Target, the anaphase-promoting complex subunit 2 C-terminal domain-containing protein from Protostomia (possibly a single domain of it): MFASQVFWSYILGMLTNLGGLSLDRIHSMLRMFALGGVSEAGECTRQQLRHFLEGKLREGQLICEDDLYKLP

Starting antibody Fv: VH: QVQLVQSGGEVKKPGASVKVSCKASGYIPPINIISWVRQAPGQGLEWMGWIDLGESTTKYAQKVQGRVSMTIDTHTSTANMELRSLRSDDTAVYYCAKLEIFLERFTVPLGIDVWGQGTTVTVSS VL: DVVMTQSPLSLPVTLGQPASISCRSSQSLLHSNGNNYVSWFQQRPGQSPRRLIYKASNRDSGVPDRFSGSGSGTDFTLKISRVEAEDVGVYYCMQNLQYPLTFGGGTKVEIK

Backbone model:
């Protein structure tokens, strides 16, 4: 089950602290948290993550440059 | 267990460049970020920047922005830090260190857990 | 940037006696999840730093139980309950709540 608010909190933290990250890196980090038992949201697929990030791009909460997602 | 082994010390003149290598060995997790920290003689620790070994992306401390380049050689699992236009106040021990990503609820805190042995760079005329 | 201020700068101690090192941050290091993001490192003479404590109070693996960390918000303390000869060195706090990572100025522990 994809819990968008929980995943957004993690993604915001990643981008705040690490800067720009690729889809694959964000997905890997989310999966690491899920396997470590710290995420209540469960796992997301790569396609679910892509769709979620596209929504954030449309809403202006992200930008994407050279396949790296960044905070505006 | 990750181990970080650095290149040997160097003596340089002002205006020159130095390149410090840091080879990672042992278990390397899927997310591997190398941070660089320096320590001037009798001084504390100063963060210089980091490189994500998986994506080759970098972030540099503002004080050294424009003079530093961090690169990787993925074939040898070696991170490199080059500091150009050296000044006498660049004399320091340079450390590479593994950036730790903590498994935390609702946050992604970053720490430092494993340090290389240090590389002494002396800049003198 | 978050400024980390340590005191004292030098701490001469007698073997077997307690030692206490203070670290103060310019901003709160308490996250809304209840954790304080402060680490403590030991740097023995001629060696690289070694982590002792993370998240203010958690001992790292292999660290003797005579080391303890405490504090919340802006005020943090590292304590050594009974100083041993091997504890000589410089101790640093570091915040890891926000970028960039910043260190305290260090506290040199010496045996009297």
């Amino acid at each position: 089950m994809f819990a968008s608010q929980v995943f957004w909190s993690y993604i915001l933290g990643m981008l705040t602290n690490l800067g720009g990250l690729s889809l694959d890196r964000i997905h890997s980090m989310l999966r690491m948290f899920a396997l470590g038992g710290v995420s209540e949201a469960g796992e997301c697929t790569r396609q679910q993550l892509r769709h979620f990030l596209e929504g954030k791009l449309r809403e202006g909460q992200l930008i994407c440059e050279d396949d790296l997602y960044k905070l505006p | 267990q990750v181990q970080l082994v650095q290149s040997g010390g160097e003596v340089k003149k002002p205006g020159a460049s130095v390149k410090v290598s840091c080879k990672a060995s042992g278990y390397i997790p899927p997310i591997n970020i190398i941070s660089w920290v320096r320590q001037a003689p009798g001084q504390g620790l100063e963060w210089m920047g980091w490189i994500d070994l998986g994506e080759s992306t970098t972030k540099y401390a503002q004080k050294v922005q424009g003079r530093v380049s961090m690169t990787i050689d993925t074939h040898t699992s070696t991170a490199n830090m080059e500091l150009r236009s050296l000044r006498s106040d660049d004399t320091a021990v340079y450390y590479c260190a593994k950036l730790e990503i903590f498994l935390e609820r609702f946050t992604v805190p970053l720490g430092i857990d494993v340090w290389g042995q240090g590389t002494t760079v002396t800049v003198s005329s | 940037d978050v400024v980390m201020t340590q005191s004292p700068l030098s701490l001469p101690v007698t073997l077997g006696q307690p030692a206490s090192i203070s670290c103060r941050s310019s901003q709160s290091l308490l996250h809304s999840n209840g954790n304080n993001y402060v680490s403590w490192f030991q740097q023995r003479p001629g060696q690289s730093p070694r982590r002792l404590i993370y998240k203010a109070s958690n001992r790292d693996s292999g660290v003797p139980d005579r080391f303890s960390g405490s504090g919340s918000g802006t005020d943090f303390t590292l304590k050594i309950s009974r100083v041993e000869a091997e504890d000589v060195g410089v101790y640093y706090c570091m915040q890891n709540l926000q970028y960039p990572l910043t260190f305290g100025g260090g506290t040199k522990v010496e045996i009297k």

The site was mostly helical, taking in target V6, S9, Y10, G13, M14, N17, L18, R25, M29, M32 and F33, with G20, L21, S22 and V38 in loops and L68 on a strand. Antibody residues are tagged HC (heavy chain) or LC (light chain), and numbering is sequential along each chain. All structures and binding outcomes here were computed, and none was measured.

Round 1 changed E to D at HC position 104, in CDR-H3. As a variant of the starting design, this was predicted to bind about equally well. Neither version docked convincingly, so the shorter acid had no contacts to interpret. The start remained the working design, meaning the best so far and the base for the next mutation.

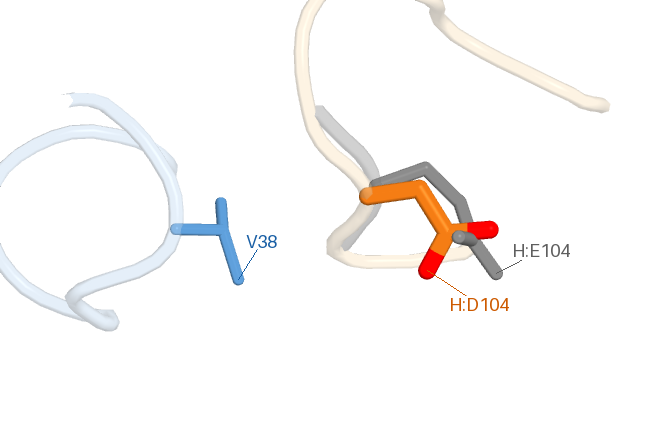
E to D at HC 104 near target V38, with the old side chain gray, the new one orange and the target blue. These views use one predicted model apiece and draw its polar contacts as dashes; some don't hold up in repeat predictions, and the text doesn't count them.

Round 2 paired R to Y at HC position 105 with V to R at HC position 108, and the computed call was weaker binding. The pair shifted a positive charge along CDR-H3 and added a ring, but with no reliable pose, the cause stayed unclear. Both were dropped.

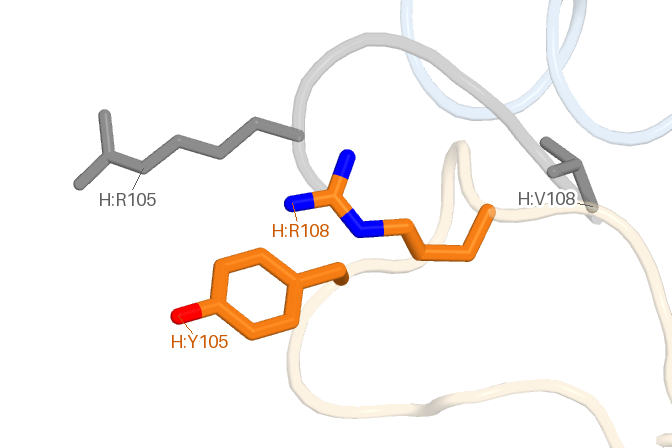
R to Y at HC 105 and V to R at HC 108, with the old binder overlaid on the new pose.

Round 3 combined W to Y at HC position 50, in CDR-H2, with I to E at HC position 101, in CDR-H3. Next to the working design, this variant was predicted to bind worse. It shrank an aromatic and put a charge in place of a hydrophobe, but docking remained uncertain and neither could be blamed alone. The pair was discarded.

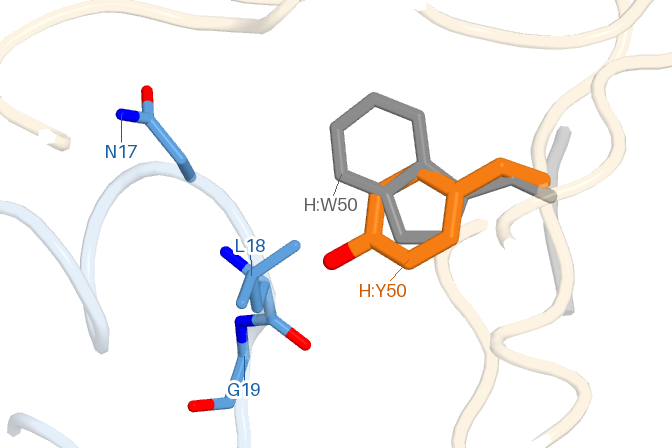
W to Y at HC 50 near target N17, L18 and G19, with the old binder overlaid on the new pose.

In round 4, E to F at HC position 55 left the antibody a weaker predicted binder. A CDR-H2 acid had become a hydrophobic ring, with no trustworthy pose to show what either touched. The glutamate stayed.

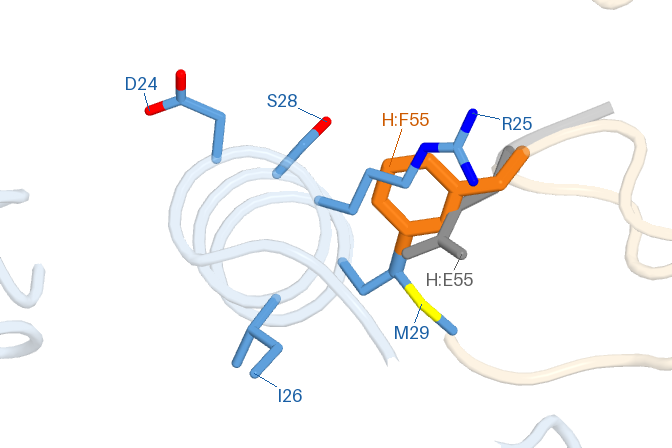
E to F at HC 55 near target D24, R25 and M29, with the old binder overlaid on the new pose.

Round 5 tried P to D at HC position 30, in CDR-H1, and the outcome was a predicted gain in binding. The antibody now had an interpretable pose, with HC D30 just grazing target R25. Charge attraction or release from the proline's backbone constraint may have helped, though so faint a contact settled little. This became the working design.

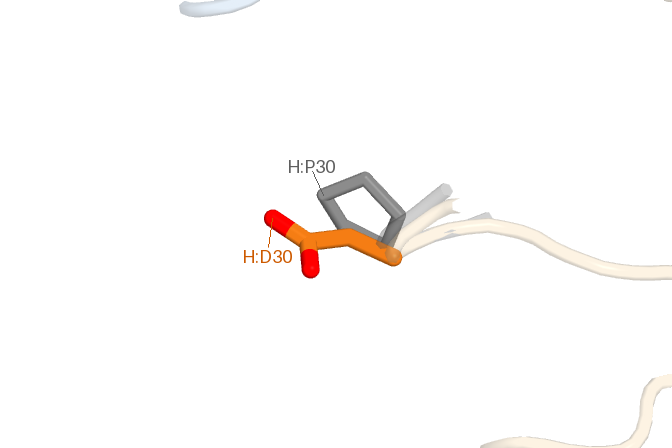
P to D at HC 30 in close-up.

With round 6, L to N at HC position 99, predicted binding went up sharply. Neither residue held a steady contact with the target, but the interface shifted elsewhere. HC E55 settled against target L21, HC F106 against target Y10 and HC V108 against target M29. Meanwhile HC L103 left target M29, and hydrogen bonds from HC K59 to the target N17 backbone and from HC R105 to target S9 disappeared. A polar residue at the base of CDR-H3 probably changed how the loop was presented. The mutation was kept.

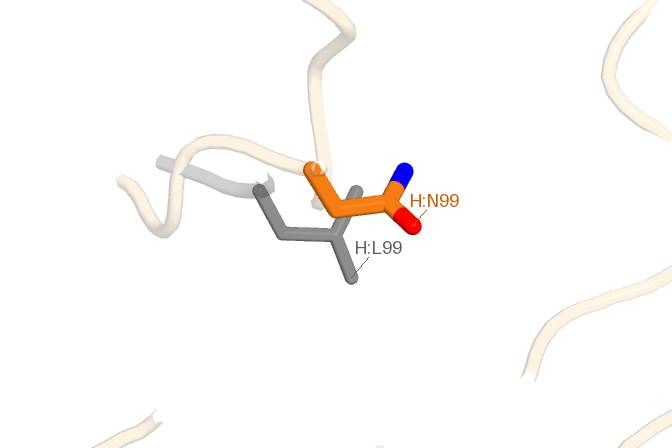
L to N at HC 99 in close-up.

Round 7 changed L to S at HC position 110, giving a variant expected to bind far more weakly than the working design. This CDR-H3 leucine had rested against target L18, whereas serine made no lasting contact. Losing that hydrophobic pairing likely cost more than a new hydrogen bond from the HC V108 backbone to target N17 could repay. The leucine stayed.

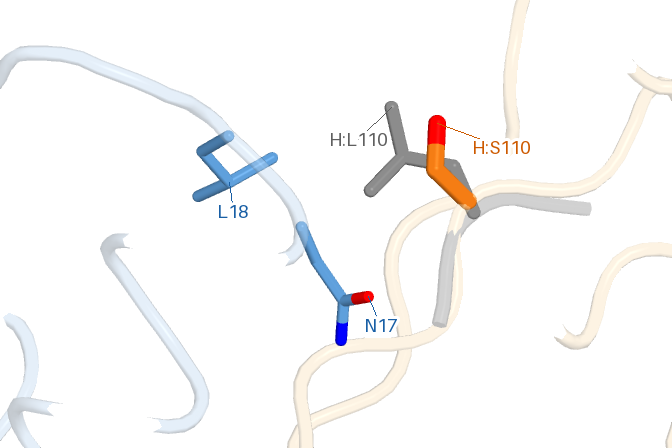
L to S at HC 110, with target N17 and L18.

For round 8, I to H at HC position 33, the computed call was greatly weakened binding. The CDR-H1 isoleucine had only brushed target L18, yet with histidine the antibody no longer docked convincingly. That light contact hardly explained the loss, so perhaps the polar ring disturbed packing between the antibody's own loops. It was not kept.

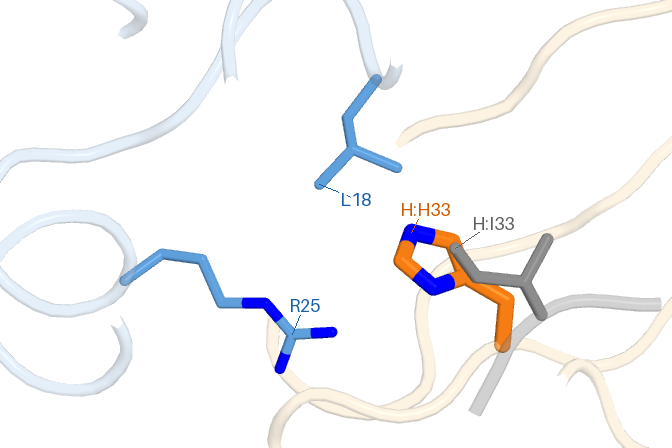
I to H at HC 33, with target L18 and R25.

Round 9 brought P to F at HC position 109 and G to A at HC position 111, both in CDR-H3, plus V to L at LC position 38, in CDR-L1. Next to the working design, the variant bound better in the prediction. HC P109 had grazed target N17, and none of the new residues touched the target consistently. HC V108, however, traded packing against target M14 and M29 for a hydrogen bond from its backbone to target N17. That suggested a reshaped loop, without singling out any mutation. All three were carried forward.

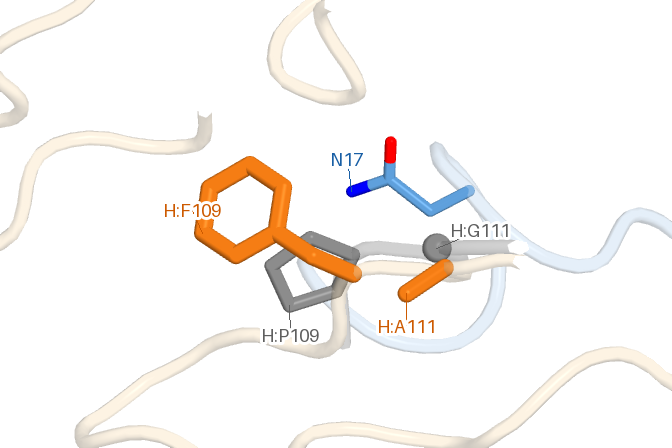
P to F at HC 109 and G to A at HC 111, with target N17.

In round 10, E to S at HC position 55, F to S at HC position 106 and Y to T at LC position 99 left the antibody a far weaker predicted binder. HC E55 had lain against target L21 and R25, hydrogen bonding to target S22 and forming a salt bridge with that arginine. Serine merely skimmed target G20 and L68. HC 106 exchanged packing against target S9 and Y10 for a backbone-to-backbone hydrogen bond with target S9. In CDR-L3, LC 99 lost both its packing against target N17 and its hydrogen bond to that residue's backbone. Contacts at HC L103 and V108 also shifted. Any of the smaller side chains could have been responsible, and all were discarded.

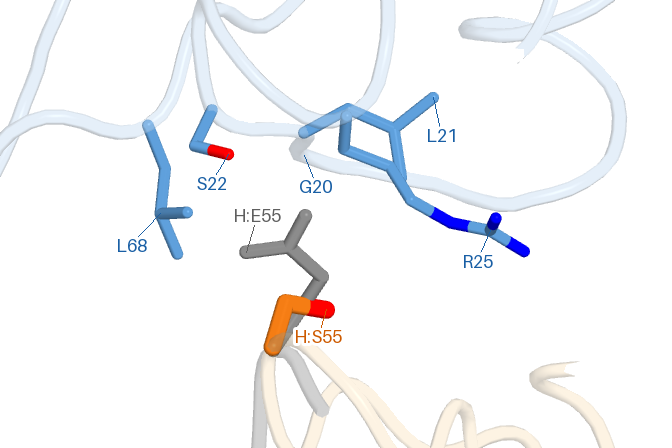
E to S at HC 55, with target G20, L21, S22, R25 and L68.

Round 11 combined D to E at HC position 30, F to K at HC position 106 and T to Y at HC position 107. The outcome was a large predicted loss of binding. HC E30 only brushed target R25, S28 and M32. HC K106 formed a backbone hydrogen bond with target S9 but lacked the ring's packing against target S9 and Y10. HC Y107 grazed target G13 and N17, losing threonine's hydrogen bond to the latter. The CDR-H3 changes looked the likelier cause, though they were not isolated. None was kept.

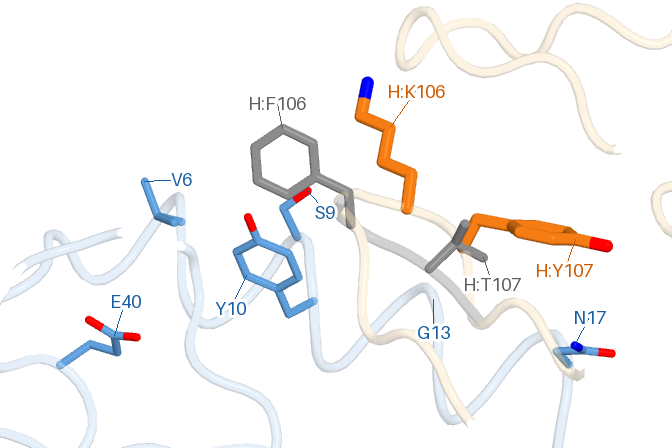
F to K at HC 106 and T to Y at HC 107, near target S9, Y10, G13 and N17.

With round 12, E to W at HC position 55, predicted binding went down steeply. Glutamate had engaged target L21, S22 and R25, while tryptophan gave no dependable pose at all. Together with the phenylalanine and serine variants, this suggested a need for the carboxylate, which can both accept a hydrogen bond and pair with arginine. HC E55 stayed.

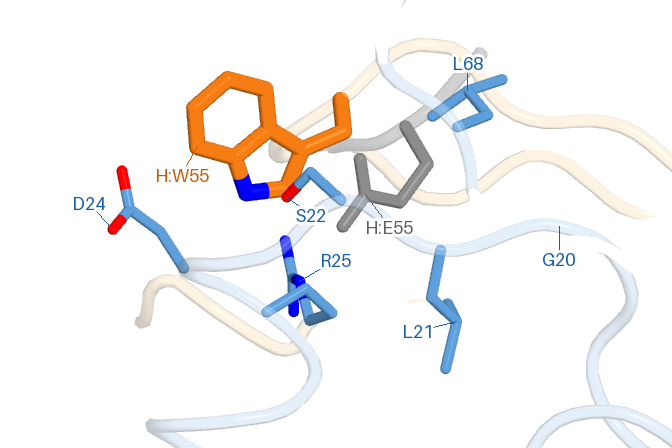
E to W at HC 55, near target L21, S22 and R25.

Round 13 changed T to A at HC position 107, and this variant of the working design was modelled as a much weaker binder. Alanine lost the hydrogen bond to target N17 and only lightly touched target Y10, G13 and F33. HC E55 also slipped off target L21. New packing of HC T57 against target L68 and HC V108 against target M14 and M29 apparently could not replace the hydroxyl. The threonine was retained.

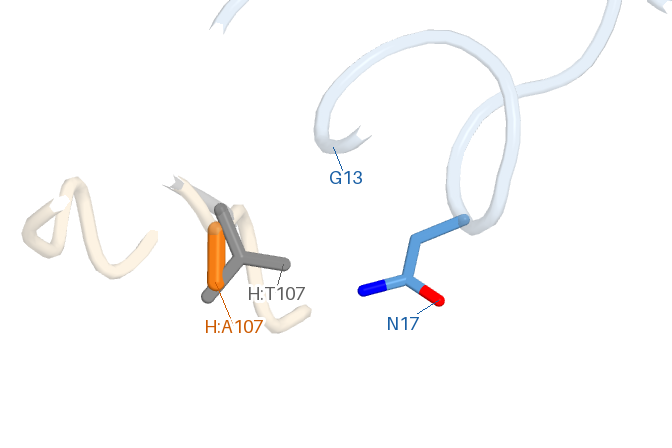
T to A at HC 107, with target G13 and N17.

For round 14, R to K at HC position 105, the computed call was essentially unchanged binding. Arginine had formed a salt bridge with target E40, while lysine just reached target Y10 and V38. That bridge was probably worth little, as is common for solvent-exposed ion pairs, or retaining the charge was enough. The working design kept arginine.

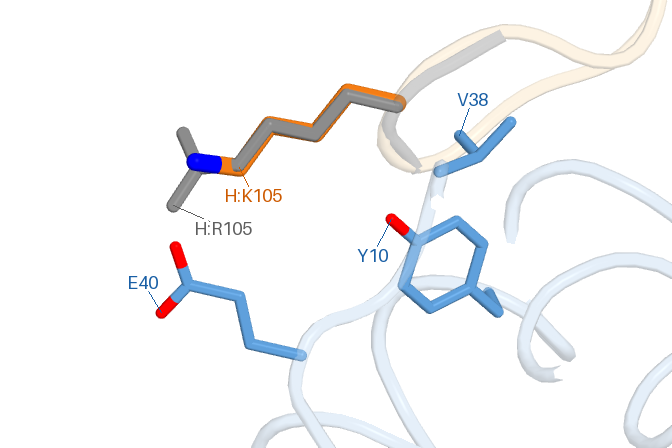
R to K at HC 105, with target Y10, V38 and E40.

Round 15 restored two starting residues through N to L at HC position 99 and L to V at LC position 38. Next to the working design, this was expected to bind worse. Neither position engaged the target steadily before or after, yet packing was lost between HC I31 and target R25, HC E55 and target L21, and HC L103 and target M32. Fresh contacts from HC D30 to target R25 and HC K59 to target G19 and G20 seemingly did not compensate. Both reversions were dropped.

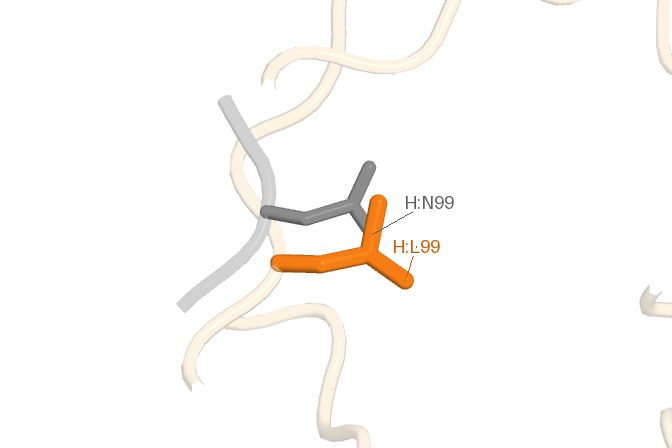
N to L at HC 99 in close-up.

In round 16, N to L at HC position 32 and S to R at HC position 56 left the antibody a stronger predicted binder. Neither position had a persistent target contact in either form, so the contacts did not explain the gain. Sitting beside HC I31 in CDR-H1 and HC E55 in CDR-H2, one or both may have steadied a contact loop. Both joined the working design.

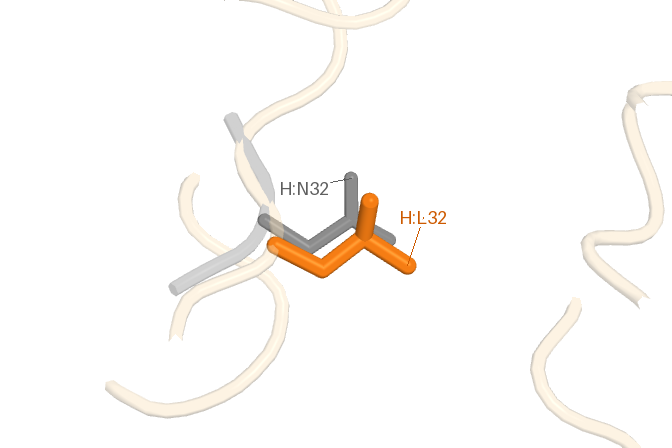
N to L at HC 32 in close-up.

Round 17 tried N to L at HC position 99 alone, and the outcome was a predicted loss of binding. Again neither residue held on to the target, but HC I31 lost its packing against target M29. This fitted the indirect, structural role suggested by rounds 6 and 15, and asparagine stayed.

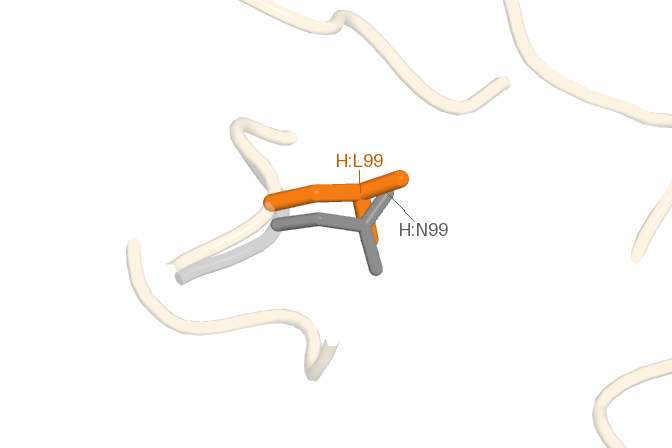
The single mutation N to L at HC 99.

The best design overall came from round 16 and was predicted to bind far better than the start, with a confidently modelled interface. It carried HC D30, L32, R56, N99, F109 and A111, plus LC L38.

Final sequence: VH: QVQLVQSGGEVKKPGASVKVSCKASGYIPDILIISWVRQAPGQGLEWMGWIDLGERTTKYAQKVQGRVSMTIDTHTSTANMELRSLRSDDTAVYYCAKNEIFLERFTVFLAIDVWGQGTTVTVSS VL: DVVMTQSPLSLPVTLGQPASISCRSSQSLLHSNGNNYLSWFQQRPGQSPRRLIYKASNRDSGVPDRFSGSGSGTDFTLKISRVEAEDVGVYYCMQNLQYPLTFGGGTKVEIK

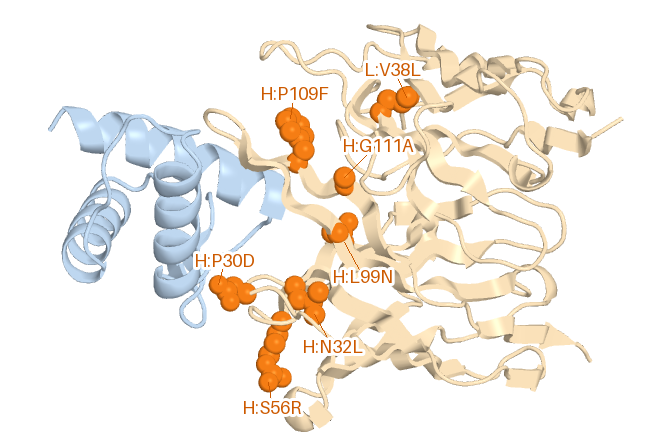
The final complex, with the target pale blue, the binder pale orange and side chains that differ from the start as orange spheres.

For this target, the predictions favored polar anchors around a hydrophobic patch. The best-supported choices were an acid at HC 55 for target S22 and R25, a small hydroxyl side chain at HC 107 for target N17, and an aliphatic residue at HC 110 for target L18.

Other preferences rested on the final model and on combined mutations. Acidic HC D52 also paired with target R25. Among the aromatics, HC W50 covered target L18, HC F106 met target S9 and Y10, and LC Y99 held target N17. Among the aliphatics, HC I31 lay against target R25, M29 and M32, HC L103 against target M32 and F33, and HC V108 against target L18 and F33, with its backbone bonded to target N17.

Around those contacts, the predictions favored asparagine over leucine at HC 99, aspartate over proline at HC 30 and isoleucine over histidine at HC 33. They argued against aromatics at HC 55, against trimming HC 107 or HC 110, and against assuming that a residue with little target contact is free to change.